Sequence changes in a minibinder against a phycobilisome rod-core linker polypeptide

The target was the phycobilisome rod-core linker polypeptide of Candidatus Cyanaurora vandensis, possibly a single domain of it.

Target sequence: MADRERYTVEVQGLVRPKVRQSCTTYNVDYEGLQALLKKVKSNGGRVTSINKLETERNPRVAPLVTSSPVELWPDATEDELQGVLRAVYRQVLGNAYIMDAERLNYAESQLRNGDFTVSDFVRTIAKSDLYKSRFFTPVSQTRFVELNFQHLLGRAPFDQAEISMHIQLYAAAGYDAEIDSYLDGAEYQEYFGANVAPYNRNFLTQRGQVNANFTRGLKLYPGFAGSDIPSASTRSALLPAL

Starting binder sequence: MSREEMIEELMSLSYFLYPAADEEFFEALEKMFENMSDEELLVALDYMRRQGEIYRKFLERRNN

Predicted complex (target, then binder):
Amino acid sequence: MADRERYTVEVQGLVRPKVRQSCTTYNVDYEGLQALLKKVKSNGGRVTSINKLETERNPRVAPLVTSSPVELWPDATEDELQGVLRAVYRQVLGNAYIMDAERLNYAESQLRNGDFTVSDFVRTIAKSDLYKSRFFTPVSQTRFVELNFQHLLGRAPFDQAEISMHIQLYAAAGYDAEIDSYLDGAEYQEYFGANVAPYNRNFLTQRGQVNANFTRGLKLYPGFAGSDIPSASTRSALLPAL
Amino acid sequence: MSREEMIEELMSLSYFLYPAADEEFFEALEKMFENMSDEELLVALDYMRRQGEIYRKFLERRNN
């Protein structure tokens, strides 16, 4: 009964060592809304909008679970940090429960102590020998780019132009530049920013709830109208190397 | 449109589309564009203009 009403909540102003501006949209029920408002206030952030979602009753549309992004907050507990780590490992490596020998212990420690953002952690994974051995060495350049889009942007490439640009970038500037182009680009900054774990954004039109709900949330904010790739973030990310 | 003008616009779009990138990345992009044929530059320019328009409209909607 209490879980029937859903709300989208835009949250801005969460402050961490490397994050000067954040803007994240959450999807919560009423109990989650109350908890979120308290947590935002205690972390120095602000709520900029709250919208109640209309419940879809069409049986031909099977709305799946709509969930909030997994974000690392300034006051994250160890349990919350572990949730962020699992979300990142699931998306970027394909398995939330990786073997202990495969964990990036130094990067996890840097994330725990606030020296890394989630995006720094994702970048470190994507540049690791583990990532290369699974997704770079054994595959074609085209497949590598496809996997990078899926792992780092949460979607497949839309067309050959996207793939070709990245193949040329790799050829001209190397592996690290190819990885950096995803993390440092406007799309990553808009959807995930510094501290949201990447997630599957094109996860099935049949489950289109994730993409459709995100797209509806984005239409409440300025964004890519009619874009082949929906964008969620409300503000330009700050450039780390000004 | 001259080759130099195309590369200048591509670099301007790059600064806009890669807001978190450092100067080393942009130096690499400039070298990449300088090594493209004129035909490749036209394709890249059309693509990046479209992405730039999409992102600009996104920012305008977020600020309104």

All structures and binding effects were predicted by computation, and none was measured in an experiment.

1. The first mutant carried A20V, in the loop after the binder's first helix. A20 made a backbone hydrogen bond with target D184 and lay against target D184 and Q189. The mutant ranked lower than the starting design, which remained the parent sequence. V20 still touched D184, but the hydrogen bond and the Q189 contact were lost and the binder shifted. A branched side chain may have hindered the close approach of the two backbones.

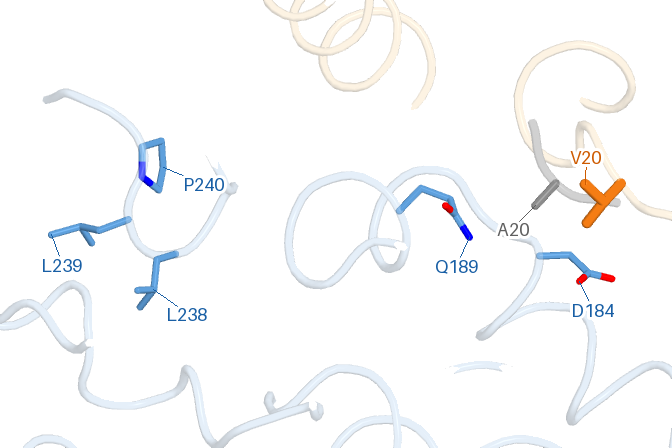
A20V near target D184 and Q189, with the old side chain in gray, the new one in orange and target residues in blue. In every panel, a dashed line is a polar contact in that particular model; the text counts only contacts that most of the models share.

2. K57F and R61T were combined in the binder's third helix, where K57 grazed target G223 and R61 had no stable partner on the target. The pair was computed to be strongly unfavorable. No reliable binding arrangement emerged, so contacts could not show whether the added ring, the lost positive charges or something else was responsible.

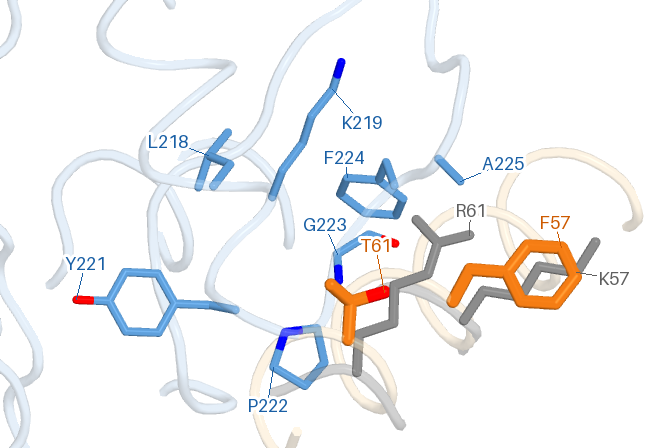
K57F and R61T overlaid on the parent's pose, near target Y221, P222, G223 and F224.

3. I54V and R62F also lay in the third helix. I54 rested on target F224, while R62 lightly touched target C23 and E190. This mutant ranked lower, and its position on the target was uncertain. Shortening I54 could have weakened a nonpolar contact, and replacing R62 removed a positive charge near an acidic residue, but the two effects were not separated.

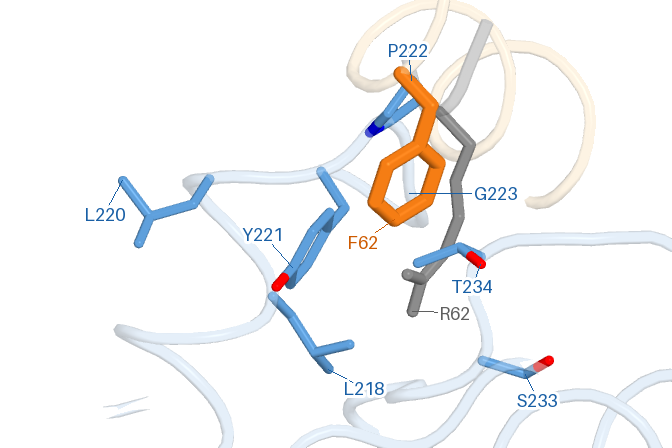
R62F overlaid on the parent's pose, near target L220, Y221, P222 and S233.

4. R62M alone replaced the arginine near target C23 and E190 with a flexible, uncharged side chain. The mutant was predicted to bind more weakly and could not be placed reliably. Because methionine retains much of arginine's length, the result suggested that the charged tip mattered, perhaps through attraction to E190.

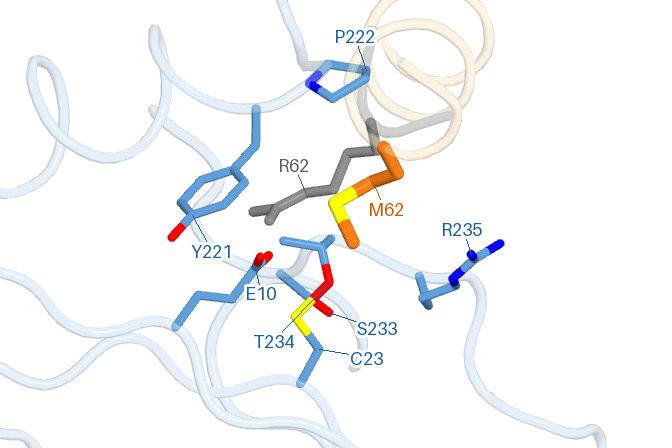
R62M overlaid on the parent's pose, near target C23, Y221, P222 and R235.

5. P19A was paired with R62E. In the binder's loop, P19 sat against target G185 and A186, while R62 lay at the edge of target C23 and E190. The mutant ranked far lower, with no well-defined complex. Losing proline may have loosened the loop, and glutamate may have been repelled by E190; either could have contributed.

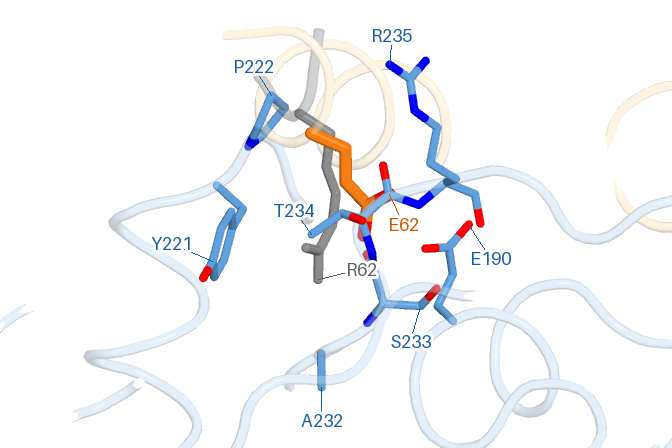
R62E overlaid on the parent's pose, near target E190, Y221 and R235.

6. A20G removed the methyl group beside target D184 and Q189, and R61E reversed the charge of a third-helix residue with no lasting target contact. Together they were computed to be favorable, and the mutant became the parent sequence. The binder shifted, with G20 keeping the backbone hydrogen bond to D184 but giving up alanine's packing, and E61 still had no steady partner. Glycine may have eased the fit of the loop, consistent with the result for valine, although an effect of the charge reversal could not be excluded.

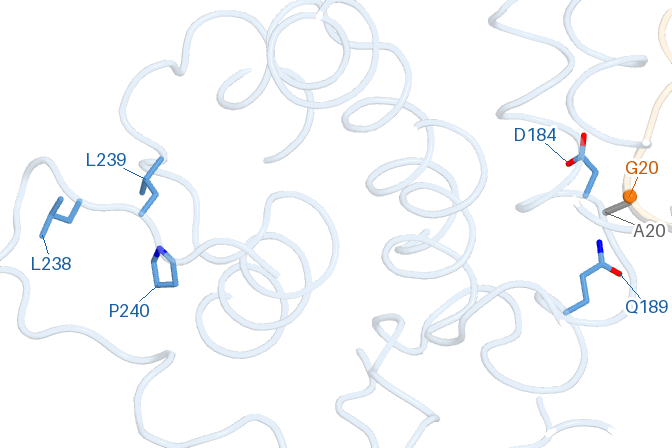
A20G with target D184, Q189 and P240.

7. Q51M changed a third-helix glutamine that only brushed F158, in a target loop. Tighter binding was predicted, and the change was carried into the parent sequence. M51 made a fuller contact with F158, probably because its flexible, nonpolar side chain suited the aromatic ring better than a polar amide did.

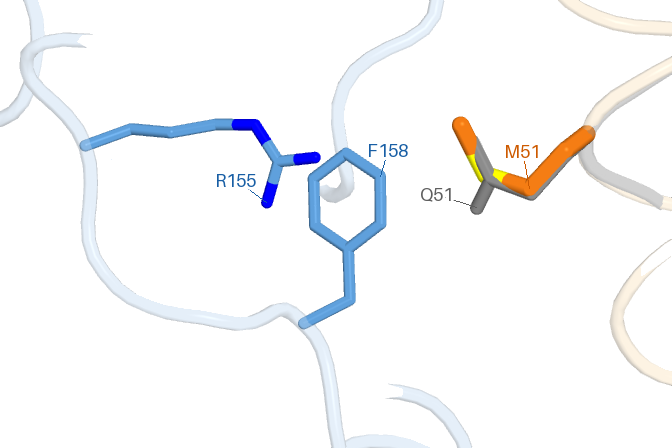
Q51M near target R155 and F158, with the previous binder overlaid on the new pose.

8. F25I altered the binder's second helix, where F25 lay against target L169 and S181. The change was computed to be strongly unfavorable, and no dependable placement was found. The shorter, branched isoleucine probably could not cover the surface occupied by the flat ring.

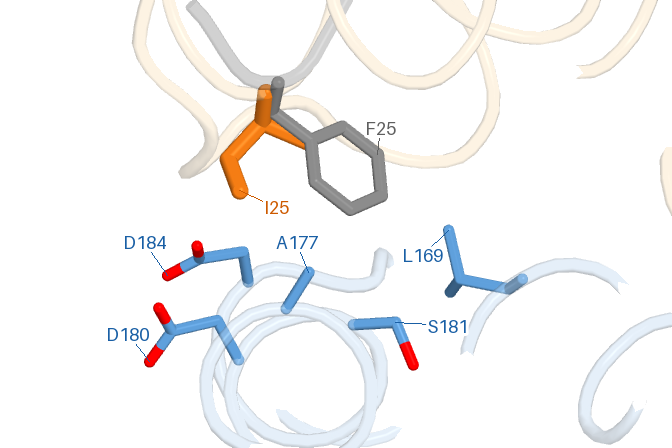
F25I with target L169, A177, S181 and D184.

9. F25Y added a hydroxyl group to the same ring beside target L169 and S181. This mutant ranked far below the parent sequence. Y25 touched target A177 and S181 but no longer L169, while binder Y18 gained a contact with target G185. The hydroxyl may have drawn the ring away from the nonpolar L169. Taken with F25I, this pointed to a site sensitive to both shape and polarity.

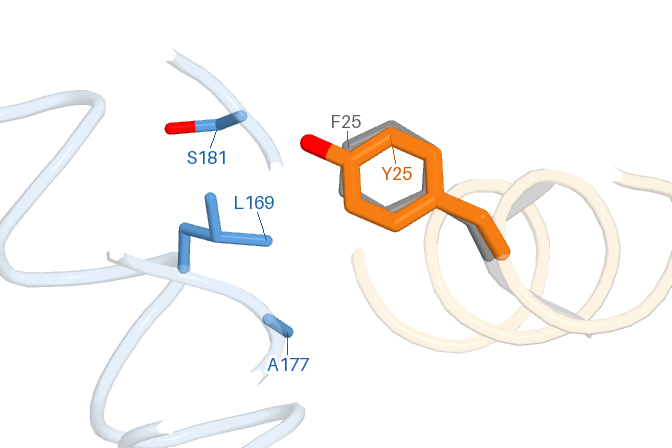
F25Y with target L169, A177 and S181.

10. L17H changed the end of the binder's first helix, where the backbone of L17 was hydrogen bonded to that of target A186. Weaker binding was predicted. H17 kept the bond, but the binder moved: its M48 left target M165, and its Y55 lost both packing and a hydrogen bond with target E190. The side chain at position 17 may therefore have helped to set how the third helix met the target.

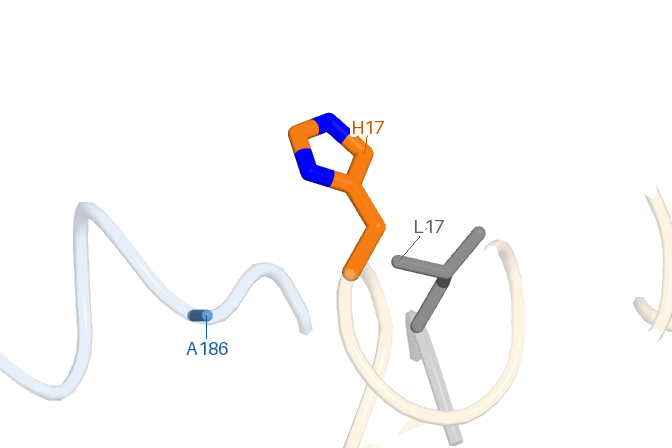
L17H beside target A186.

11. L17T was combined with F33L. L17 supplied the backbone bond to target A186, and F33, in the second helix, leaned on target M165. The mutant ranked much lower and had no clear binding orientation. Threonine is less suited to helices than leucine, and leucine offers methionine less surface than a ring does, but neither explanation was isolated.

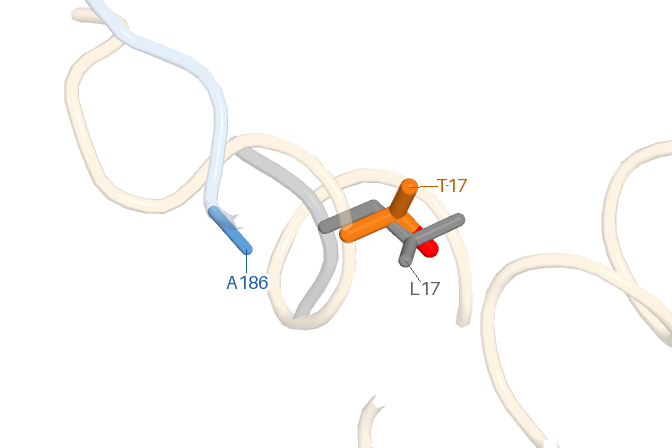
L17T overlaid on the parent's pose, beside target A186.

12. M32L and M36E replaced methionines in the binder's second helix and the following loop. M32 lay across target Q168, L169 and A172, whereas M36 only skimmed Q168. The mutant was predicted to bind much more weakly, and its placement was unresolved. Branched leucine may have fitted the target helix less well than methionine, or the new charge at position 36 may have been poorly accommodated.

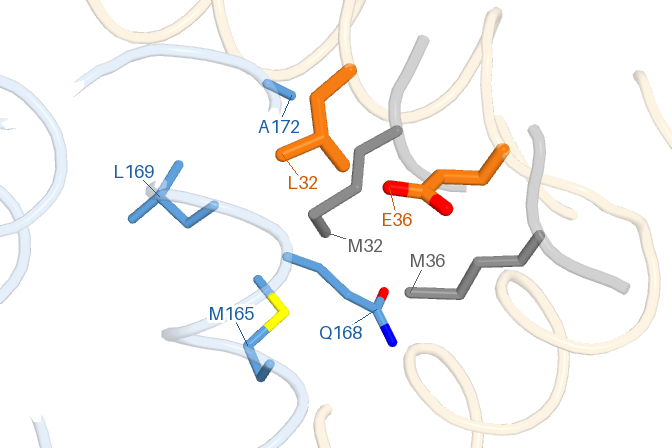
M32L and M36E with target M165, Q168, L169 and A172.

13. L17V and P19V changed the binder residue hydrogen bonded to target A186 and the proline resting on target G185 and A186. The combination was computed to be unfavorable. V17 kept its backbone bond, and V19 formed one with target D184 while touching target A186 and Q189. As the binder shifted, its F25 reached target A177 and its V43 reached target A161, but its M51 left target F158 and its Y55 lost the hydrogen bond to target E190. The new contacts apparently did not offset these losses.

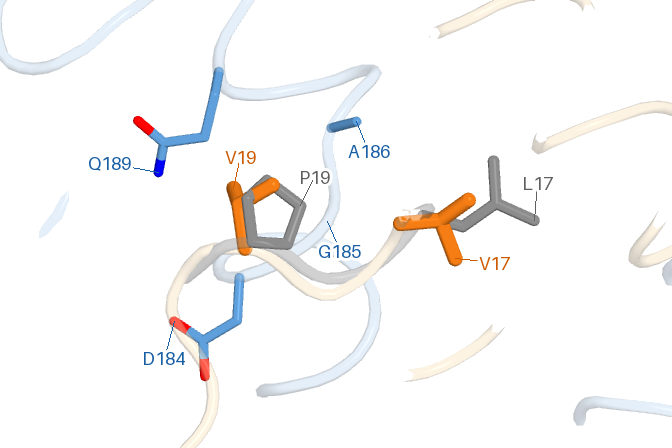
L17V and P19V with target D184, G185, A186 and Q189.

14. L29I was paired with R62A. L29, in the second helix, was in marginal contact with target L169, and R62 formed a salt bridge with target E190 in this parent sequence. The mutant ranked lower. In the shifted complex, binder I29, A62 and F25 met target L169, R216 and A177, respectively, while E190 lost both the salt bridge and its contact with binder F58. Removal of the arginine was a plausible cause, in line with R62M, although L29I could have contributed.

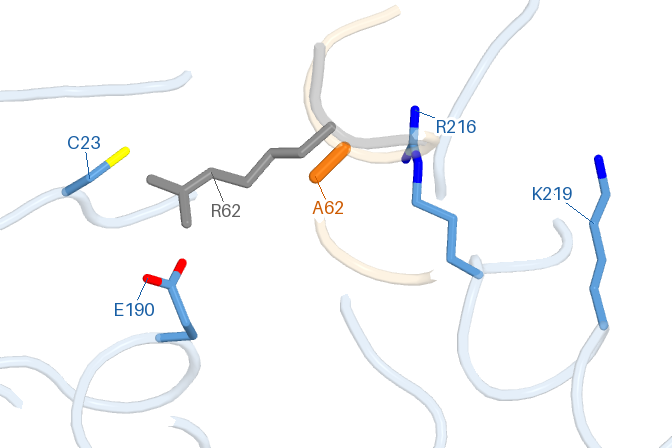
R62A with target C23, E190, R216 and K219.

15. L29I, at the fringe of target L169, was next combined with M51Q, which reverted the methionine lying on target F158. This mutant was predicted to bind more weakly. I29 again settled against L169, but Q51 lost F158 and only grazed target E162. Since Q51M alone had been favorable, the reversion was the likelier cause, and the effect of L29I itself remained unknown.

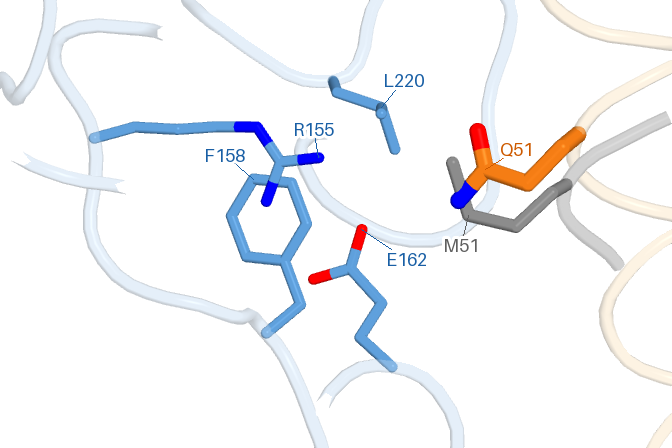
M51Q with target R155, F158, E162 and L220.

16. A44F and F58I were made in the third helix, where A44 had no consistent target contact and F58 lay against target E190. The mutant ranked higher and became the parent sequence. F44 spread over target A161, S164, M165 and Q168, and I58 maintained the E190 contact. Binder Y55 gained a contact with target E187 but lost its hydrogen bond to E190. The new ring probably filled space along the target helix that alanine could not reach, although neither change was tested alone.

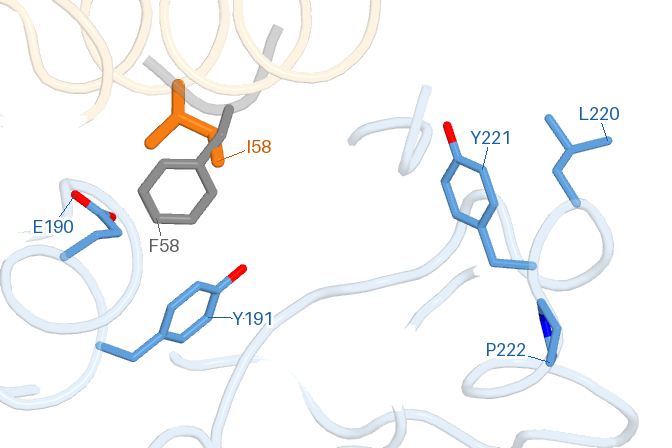
F58I with target E190, Y191, L220 and Y221.

17. M32I and E40D changed the methionine spanning target M165, Q168, L169 and A172 and a third-helix glutamate just within reach of Q168. The pair was computed to be strongly unfavorable. I32 retained the other contacts but lost M165, D40 had no steady partner, and binder F44 lost Q168. As with M32L, a branched side chain may have lacked methionine's reach, though both mutants carried a second change.

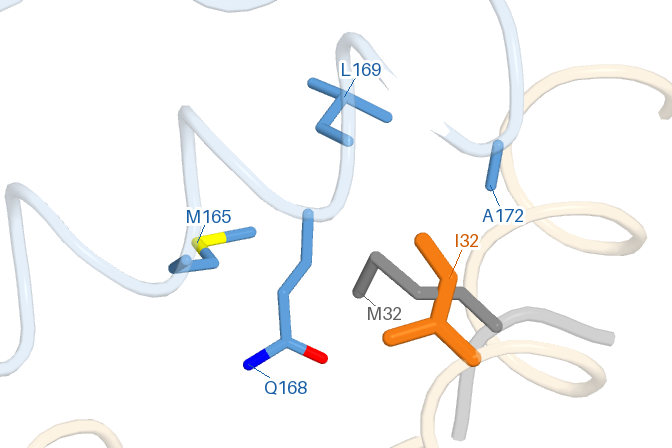
M32I with target M165, Q168, L169 and A172.

18. F16H and E61V replaced a first-helix residue in slight contact with target A186 and a third-helix residue with no regular target contact. The mutant ranked below the parent sequence. H16 still only brushed A186 and V61 found no partner, so the contacts did not explain the result.

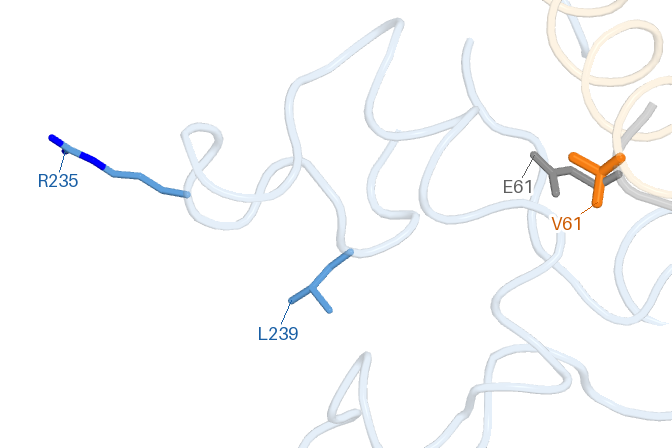
E61V with target R235 and L239.

The best design overall was mutant 16, which carried A20G, A44F, Q51M, F58I and R61E. It ranked far higher than the starting design, and its interface was predicted with confidence.

Final binder sequence: MSREEMIEELMSLSYFLYPGADEEFFEALEKMFENMSDEELLVFLDYMRRMGEIYRKILEERNN

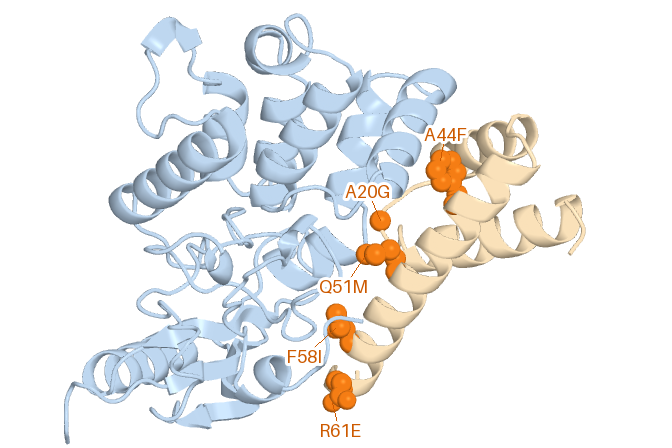
The final complex, with the target in pale blue, the binder in pale orange and side chains that differ from the start as orange spheres.

The predictions favored large nonpolar side chains along the target helix from A161 to A172 and on nearby F158: phenylalanine at binder positions 25, 33 and 44, and methionine at 32 and 51. Single changes supported F25 and M51, whereas the others were tested only in pairs. Against target D184 to A186, the preferred binder residues were L17, P19 and a small residue at 20, with backbone hydrogen bonds from 17 and 20. Acidic target residues were met by complementary partners, chiefly binder R62 at target E190, beside binder I58. Binder Y47, R50 and Y55 engaged target E162, D159 and E187, respectively, but were never varied.

The predictions disfavored valine at binder position 20, isoleucine or tyrosine at 25, histidine at 17 and loss of the positive charge at 62. Mutants that replaced P19 or put a branched residue at 32 also ranked lower, though always alongside another change.